# Editing a nanobody against RsfS

Our target is the ribosomal silencing factor RsfS from a Spirochaetaceae bacterium.

Target sequence: MEQLSDREQIMDCARLLAEHKGEQTIALYVGAVCSFTDYIVITTANSSGHARGLQNHLQQFLHERGLTPLNGYKRHEESSWNLVDLGFAVVHIMSREAREFYELENLWFSGDEVFRSPAG

Starting nanobody, numbered sequentially along the chain: QVKLEESGGGSVQAGGSLRLSCAASGHTSSLILRGWFRQVPGKEREGVARIIIIVGYAWYADSVRDRFTISQDNAKNTVYLQMNSLKLEDTAIYYCTLYGELSDSDPGPKDVWGQGTQVTVSS

The predicted pose of the binder on its target:
């Protein structure tokens, strides 16, 4: 067993986002069908302020777990779609509008669901 | 059917530059990622650069950061890898890749890989 397994880390990450009111939070294992990453986490923010809050909570979680994003946190004015690349996983914090428009969870149809928030 | 065609590889002296191109042909619906991997014979493939199409986020391996730039031309459905200040250690087969939903009738994301293009850096 690895130290903290990637699956356990991602389930904890998704739970964190859901606990801070990220709507329809899901996590999927995609490693069998994707060469770029093993896990995808998607959550929905209801405002730019909420998206920033989710990002701040995620940053603290990653720091506490010794996880460093590969993309760093670039200063972006994005409020509709924010991405954190961990290598083994990618976390998407999206507005409801962007999530509906791009239908990202449908693109990950072949993935195995490892977490889904109660509201989702 | 989506196909990737790489071009721009070849031989160059250390310190030189090359630009790789990767044109996608065929129907593409919802692309998520495009990128470049490289492989030195006898070693595992390693990621070099990738771009998340919708948000334009570009990631680079530490060994190429500030020397390589990934970009895209939406009109040509092509991504580029501009490689500057090339070093002997950059010698490898470079593969372009694309990940996303490629057909409305066959839903679900797919990986597509090019055939690879040789880049050789000599002293």

Every structure and effect we discuss is a computational prediction, and real binding may differ.

## Round 1

We begin with Ile54Leu, in the binder's CDR2, and it is predicted to diminish binding. The edit only moves a branch in a hydrophobic side chain. Neither version settles reliably on the target, so we have no contacts to explain the drop. The starting design is the current lead.

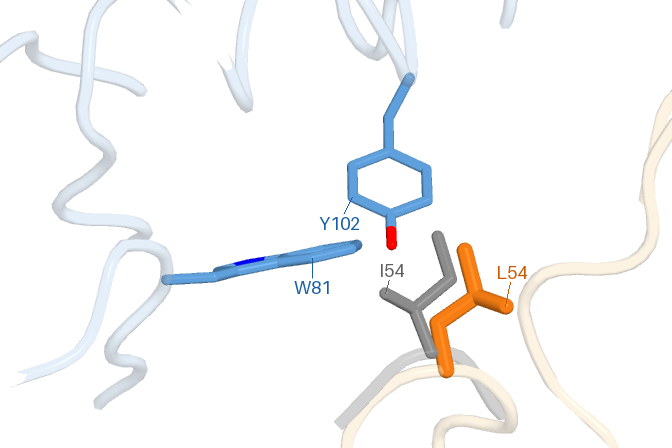
Ile54Leu with target Trp81 and Tyr102; close-ups show old side chains in gray, new ones in orange and target residues in blue. These views use one predicted model apiece and draw its polar contacts as dashes; only those that persist from model to model count as bonds in the text.

## Round 2

Next comes Ile52Thr/Ile54Met/Tyr57Asn, all in CDR2, which ranks lower than the current lead. Two side chains become smaller and more polar, and one more flexible. The placement is still uncertain, and we cannot single out a cause.

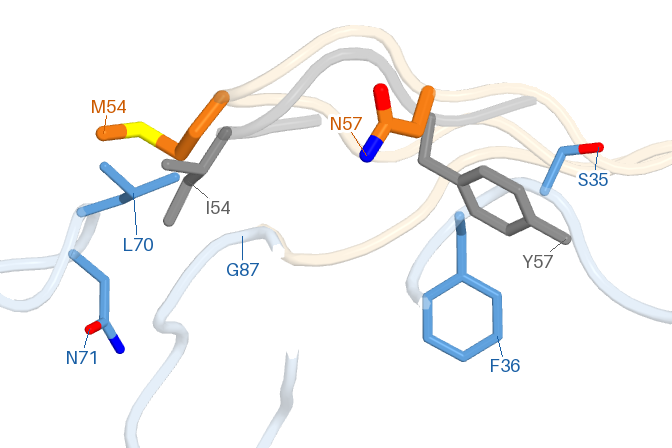
Tyr57Asn and Ile54Met with target Ser35, Phe36, Leu70, Asn71 and Gly87, the old binder overlaid on the new pose.

## Round 3

With Ile32Met/Gly35Leu/Ile52His, predicted binding is reduced. CDR1 gains a flexible side chain and some bulk, while CDR2 gains a polar ring. Again, there is no dependable interface to interpret.

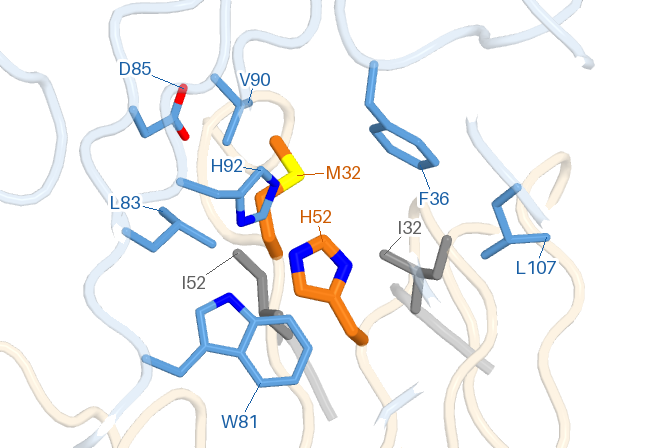
Ile52His and Ile32Met with target Phe36, Trp81, Leu83, Asp85, Val90, His92 and Leu107.

## Round 4

Moving to CDR3, Tyr99Met/Asp111Leu is predicted to bind worse. Both replacements are hydrophobic and give up hydrogen-bonding groups, but with the binder's position unresolved, we cannot tell whether that matters.

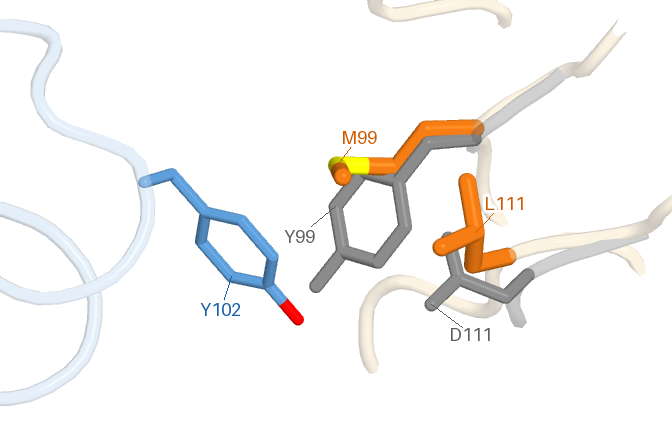
Tyr99Met and Asp111Leu with target Tyr102, the old binder overlaid on the new pose.

## Round 5

Ile32Lys/Tyr57Ile ranks lower. It puts a positive charge in CDR1 and removes an aromatic ring from CDR2. The prediction offers no trustworthy contacts to tell us why it loses.

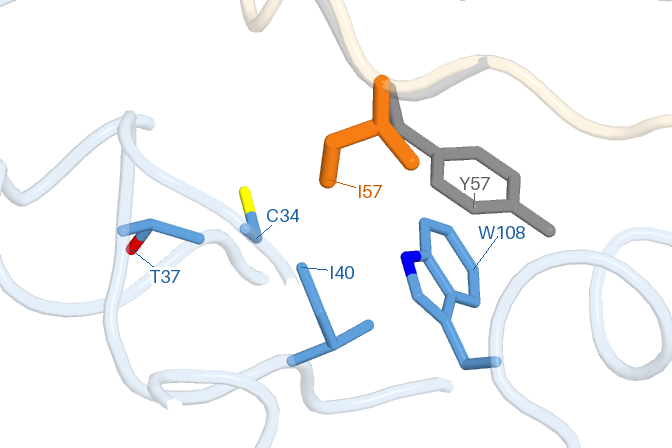
Tyr57Ile with target Cys34, Thr37, Ile40 and Trp108, the old binder overlaid on the new pose.

## Round 6

Now take Arg50Thr/Val55Ala/Tyr99Trp, which is predicted to diminish binding. CDR2 loses a charge and some bulk, and CDR3 gets a larger ring. How this binder sits on RsfS remains unclear.

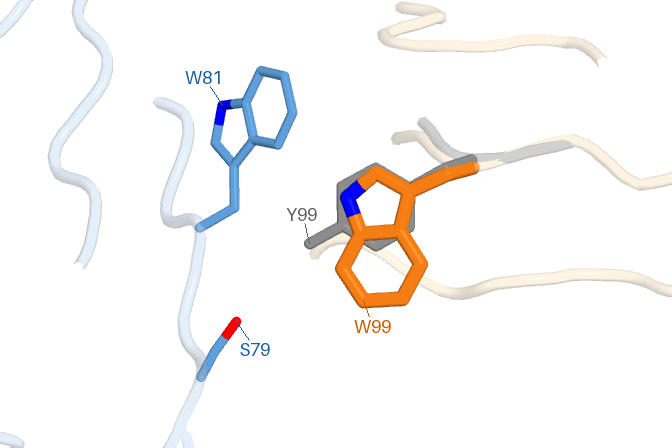
Tyr99Trp with target Ser79 and Trp81, the old binder overlaid on the new pose.

## Round 7

For Tyr57Ser/Asp111Glu, predicted binding is reduced. A CDR2 side chain shrinks, and a CDR3 acid grows by one carbon. No convincing complex emerges, so we keep the starting design.

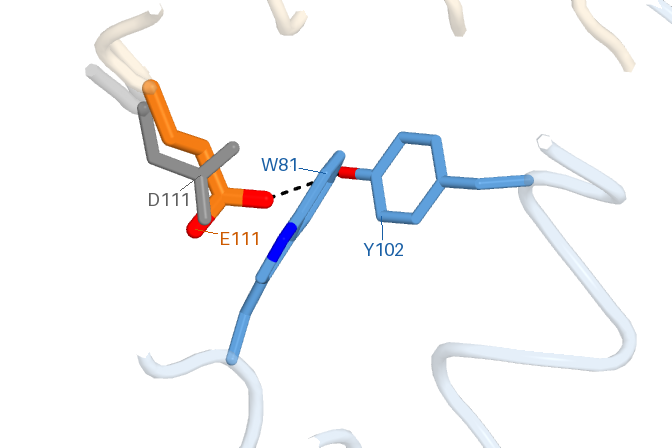
Asp111Glu with target Trp81 and Tyr102, the old binder overlaid on the new pose.

## Round 8

Ile52Tyr/Asp111Glu is predicted to boost binding by a large margin. Where we had no reliable placement, we now have an interface to read. The binder's Tyr52, in CDR2, rests against Leu83 on a target strand. Its Glu111, in CDR3, lies against Cys34 and Ser35 in a target loop, hydrogen-bonding to both the backbone and the side chain of Ser35.

Why might that work? A tyrosine ring offers leucine a broad hydrophobic face, and glutamate reaches farther than aspartate. But Asp111Glu also appeared in the losing round 7, and Ile52Tyr is not tested alone, so the credit belongs to the pair. We carry both forward in the current lead.

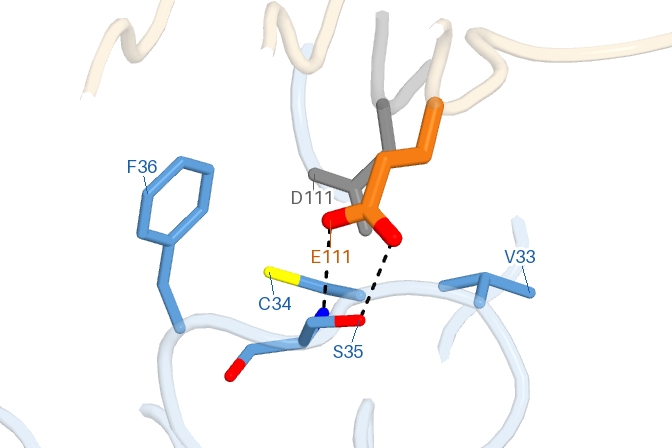
Asp111Glu with target Val33, Cys34, Ser35 and Phe36.

## Round 9

Leu31Phe, in CDR1, probably ranks lower, though the result leaves some doubt. The binder's Leu31 nestles among the target's Trp81, Tyr102, Leu104 and Leu107, a hydrophobic patch where strand and helix meet. Phe31 holds no consistent contact.

Elsewhere, binder Ile32 picks up target Leu107, and binder Thr97 picks up target Phe36, apparently without making up the loss. The rigid ring may fit this patch less well, so we keep leucine.

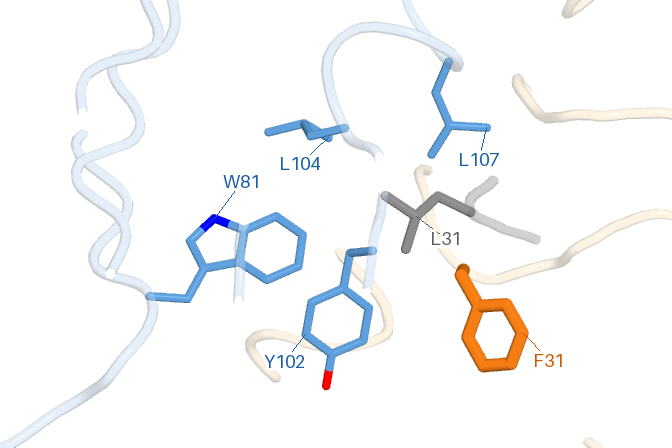
Leu31Phe with target Trp81, Tyr102, Leu104 and Leu107.

## Round 10

Leu31Phe/Tyr57Ser/Tyr99Arg is predicted to bind far worse. This time the binder's Phe31 does reach target Trp81, Leu104 and Leu107, missing only Tyr102. Binder Tyr57 lies against target Asn71, Leu83 and Asp85 and hydrogen-bonds to that aspartate, whereas Ser57 only grazes the surface.

In CDR3, Tyr99 touches the target's Val33, Cys34, Phe36, Leu107 and Trp108, and hydrogen-bonds to the Leu107 backbone. Arg99 keeps that bond and adds one to the Val33 backbone, but no longer packs against either residue. Binder Arg50 gains a bond to the target's Phe36 backbone, while binder Leu33 loses target Trp108 and binder Glu111 loses target Cys34.

So new hydrogen bonds do not guarantee a better design. A charge may be unwelcome among such hydrophobic neighbours, but we cannot separate the three edits.

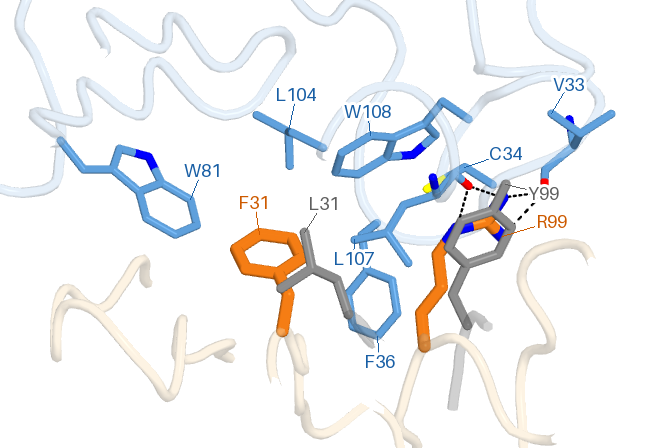
Tyr99Arg and Leu31Phe with target Val33, Cys34, Phe36, Trp81, Leu104, Leu107 and Trp108.

## Round 11

With Ala58Thr, in CDR2, predicted binding is essentially unchanged. Neither residue has a lasting contact with RsfS, which may be why the extra bulk and hydroxyl count for so little. The current lead keeps its alanine.

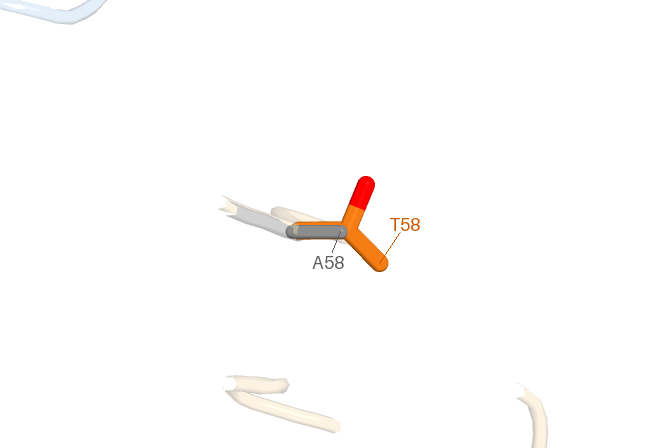
Ala58Thr, with no target residue near enough to draw.

## Round 12

Leu33Ile/Val55Pro/Tyr57Ser ranks higher. In CDR1, Ile33 keeps leucine's contacts with target Phe36 and Trp108. In CDR2, Val55 touches target Trp81, while Pro55 covers Leu83 as well and may stiffen the loop. Ser57 gives up tyrosine's packing and its bond to target Asp85, merely brushing Lys74 and Leu83.

But notice the neighbours. Binder Tyr52 now hydrogen-bonds to Asp85, and binder Arg50 bonds to the backbone of target Phe36 and Gly87. These gains may outweigh what is lost, including the contacts of binder Leu31 with target Tyr102 and binder Tyr99 with target Val33.

Tyr57Ser also appeared in two losing combinations, so we should credit only the trio. All three edits enter the current lead.

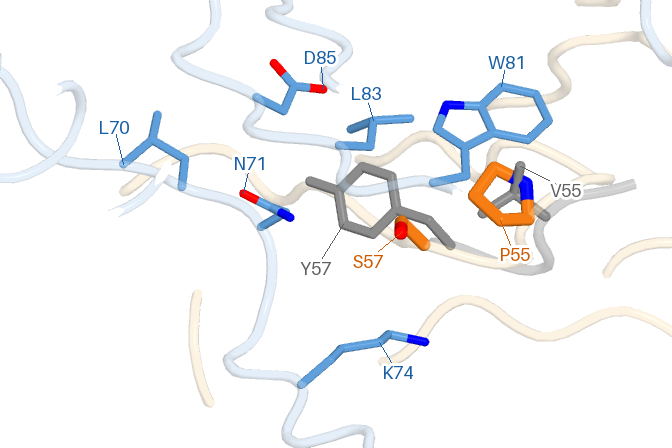
Tyr57Ser and Val55Pro with target Leu70, Asn71, Lys74, Trp81, Leu83 and Asp85.

## Round 13

Tyr52Ile/Ile54Met/Pro109Phe is predicted to diminish binding sharply. In the current lead, Tyr52 engages target Leu83 and Asp85, Ile54 meets target Trp81 and Tyr102, and Pro109, in CDR3, rests on target Leu107 and Phe109. After the edits, the binder has no dependable placement at all.

Isoleucine cannot supply tyrosine's hydrogen bond, and losing proline may loosen CDR3. Those are plausible causes, but none is isolated, and we keep the current lead.

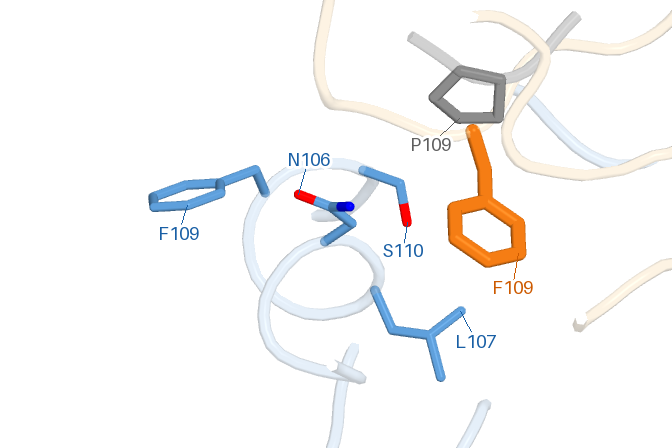
Pro109Phe with target Asn106, Leu107, Phe109 and Ser110.

## Round 14

Leu31Phe/Glu101Pro ranks far lower. Beforehand, the binder's Leu31 sits against target Trp81, Leu104 and Leu107, and its Glu101, in CDR3, only skims Leu107. Afterwards, the complex is too uncertain to read.

Proline could distort the CDR3 backbone, and phenylalanine already looked doubtful on its own. Either or both may be responsible, and neither is kept.

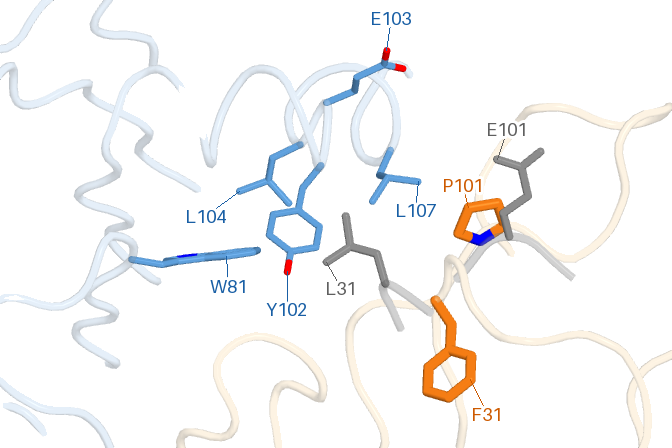
Leu31Phe and Glu101Pro with target Trp81, Tyr102, Glu103, Leu104 and Leu107.

## Round 15

With Ser57Thr, predicted binding is improved. The binder's Ser57 has only glancing contact with target Lys74 and Leu83, whereas Thr57 sits firmly against Leu83.

Here we can credit a single edit. Threonine keeps the hydroxyl and adds a methyl group, which likely fills a small gap beside the leucine while preserving the surrounding CDR2 arrangement. It joins the current lead.

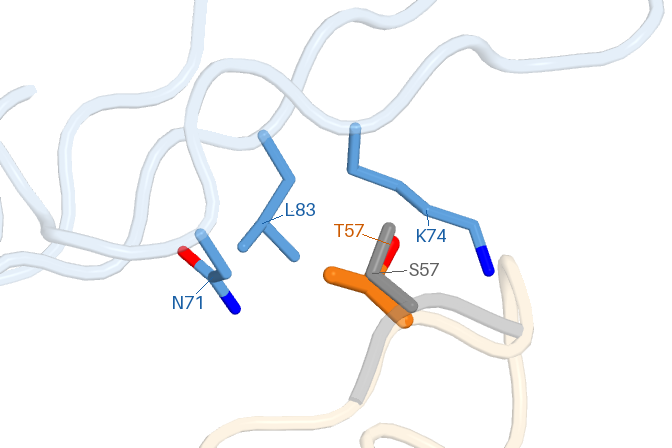
Ser57Thr with target Asn71, Lys74 and Leu83.

## Round 16

Arg34Gly, in CDR1, is predicted to bind much worse. Both arginine and glycine hardly reach the target's Phe36, so direct contacts do not explain it.

The changes lie elsewhere. Binder Leu31 loses target Trp81 and Leu104, and framework Arg65 loses target Leu70, although binder Ile32 gains Leu107 and binder Trp59 gains Leu70. We might infer that Arg34 supports the binder's shape, and that flexible glycine lets it shift. We keep the arginine.

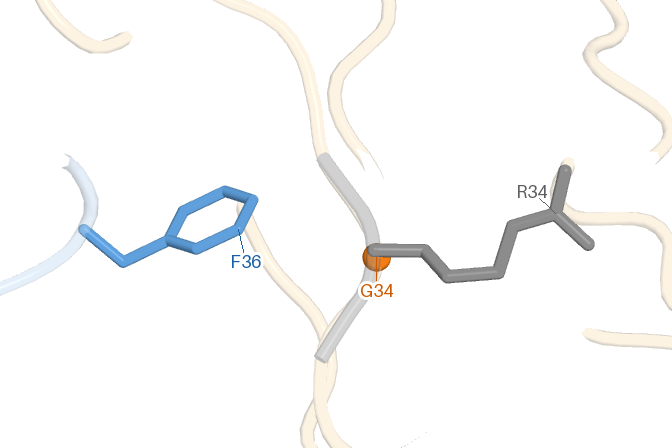
Arg34Gly with target Phe36.

## What this target wants

The best design overall comes from round 15. It carries Leu33Ile/Ile52Tyr/Val55Pro/Tyr57Thr/Asp111Glu, ranks far higher than the start and has a confidently predicted interface.

Final sequence: QVKLEESGGGSVQAGGSLRLSCAASGHTSSLIIRGWFRQVPGKEREGVARIYIIPGTAWYADSVRDRFTISQDNAKNTVYLQMNSLKLEDTAIYYCTLYGELSDSDPGPKEVWGQGTQVTVSS

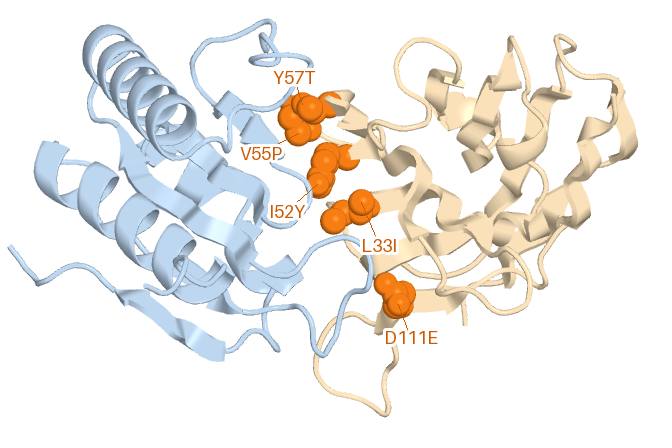
The whole final complex, with the target pale blue, the binder pale orange and side chains that differ from the start as orange spheres.

The predictions favor well-fitted hydrophobic side chains over the target's strands and helix. Binder Leu31 and Ile54 meet Trp81 and Tyr102, while binder Tyr52, Pro55 and Thr57 gather around Leu83. In this setting, position 57 does better with threonine than serine.

They also favor covering the target's Phe36, here with binder Ile33, Phe37, Thr97 and Tyr99. That aromatic Tyr99 spans from this loop to target Leu107 and Trp108, while binder Pro107 and Pro109 meet target Phe109 and Leu107, respectively.

Polar groups have specific partners. The target's Asp85 takes a salt bridge from binder Arg50 and a hydrogen bond from binder Tyr52. The long acid at binder position 111 bonds to target Ser35, and framework Arg65 bonds to the backbone of target Leu70. Many of these roles are read from the structure without an isolated test.

As for what to avoid, the predictions argue against glycine at binder position 34 and probably against phenylalanine at 31. Arginine at 99, proline at 101, phenylalanine at 109 and a return to isoleucine at 52 are suspect too, though each loses only in combination. What they favor overall is snug hydrophobic packing, matched polar partners and keeping the residues that may hold the binder in shape.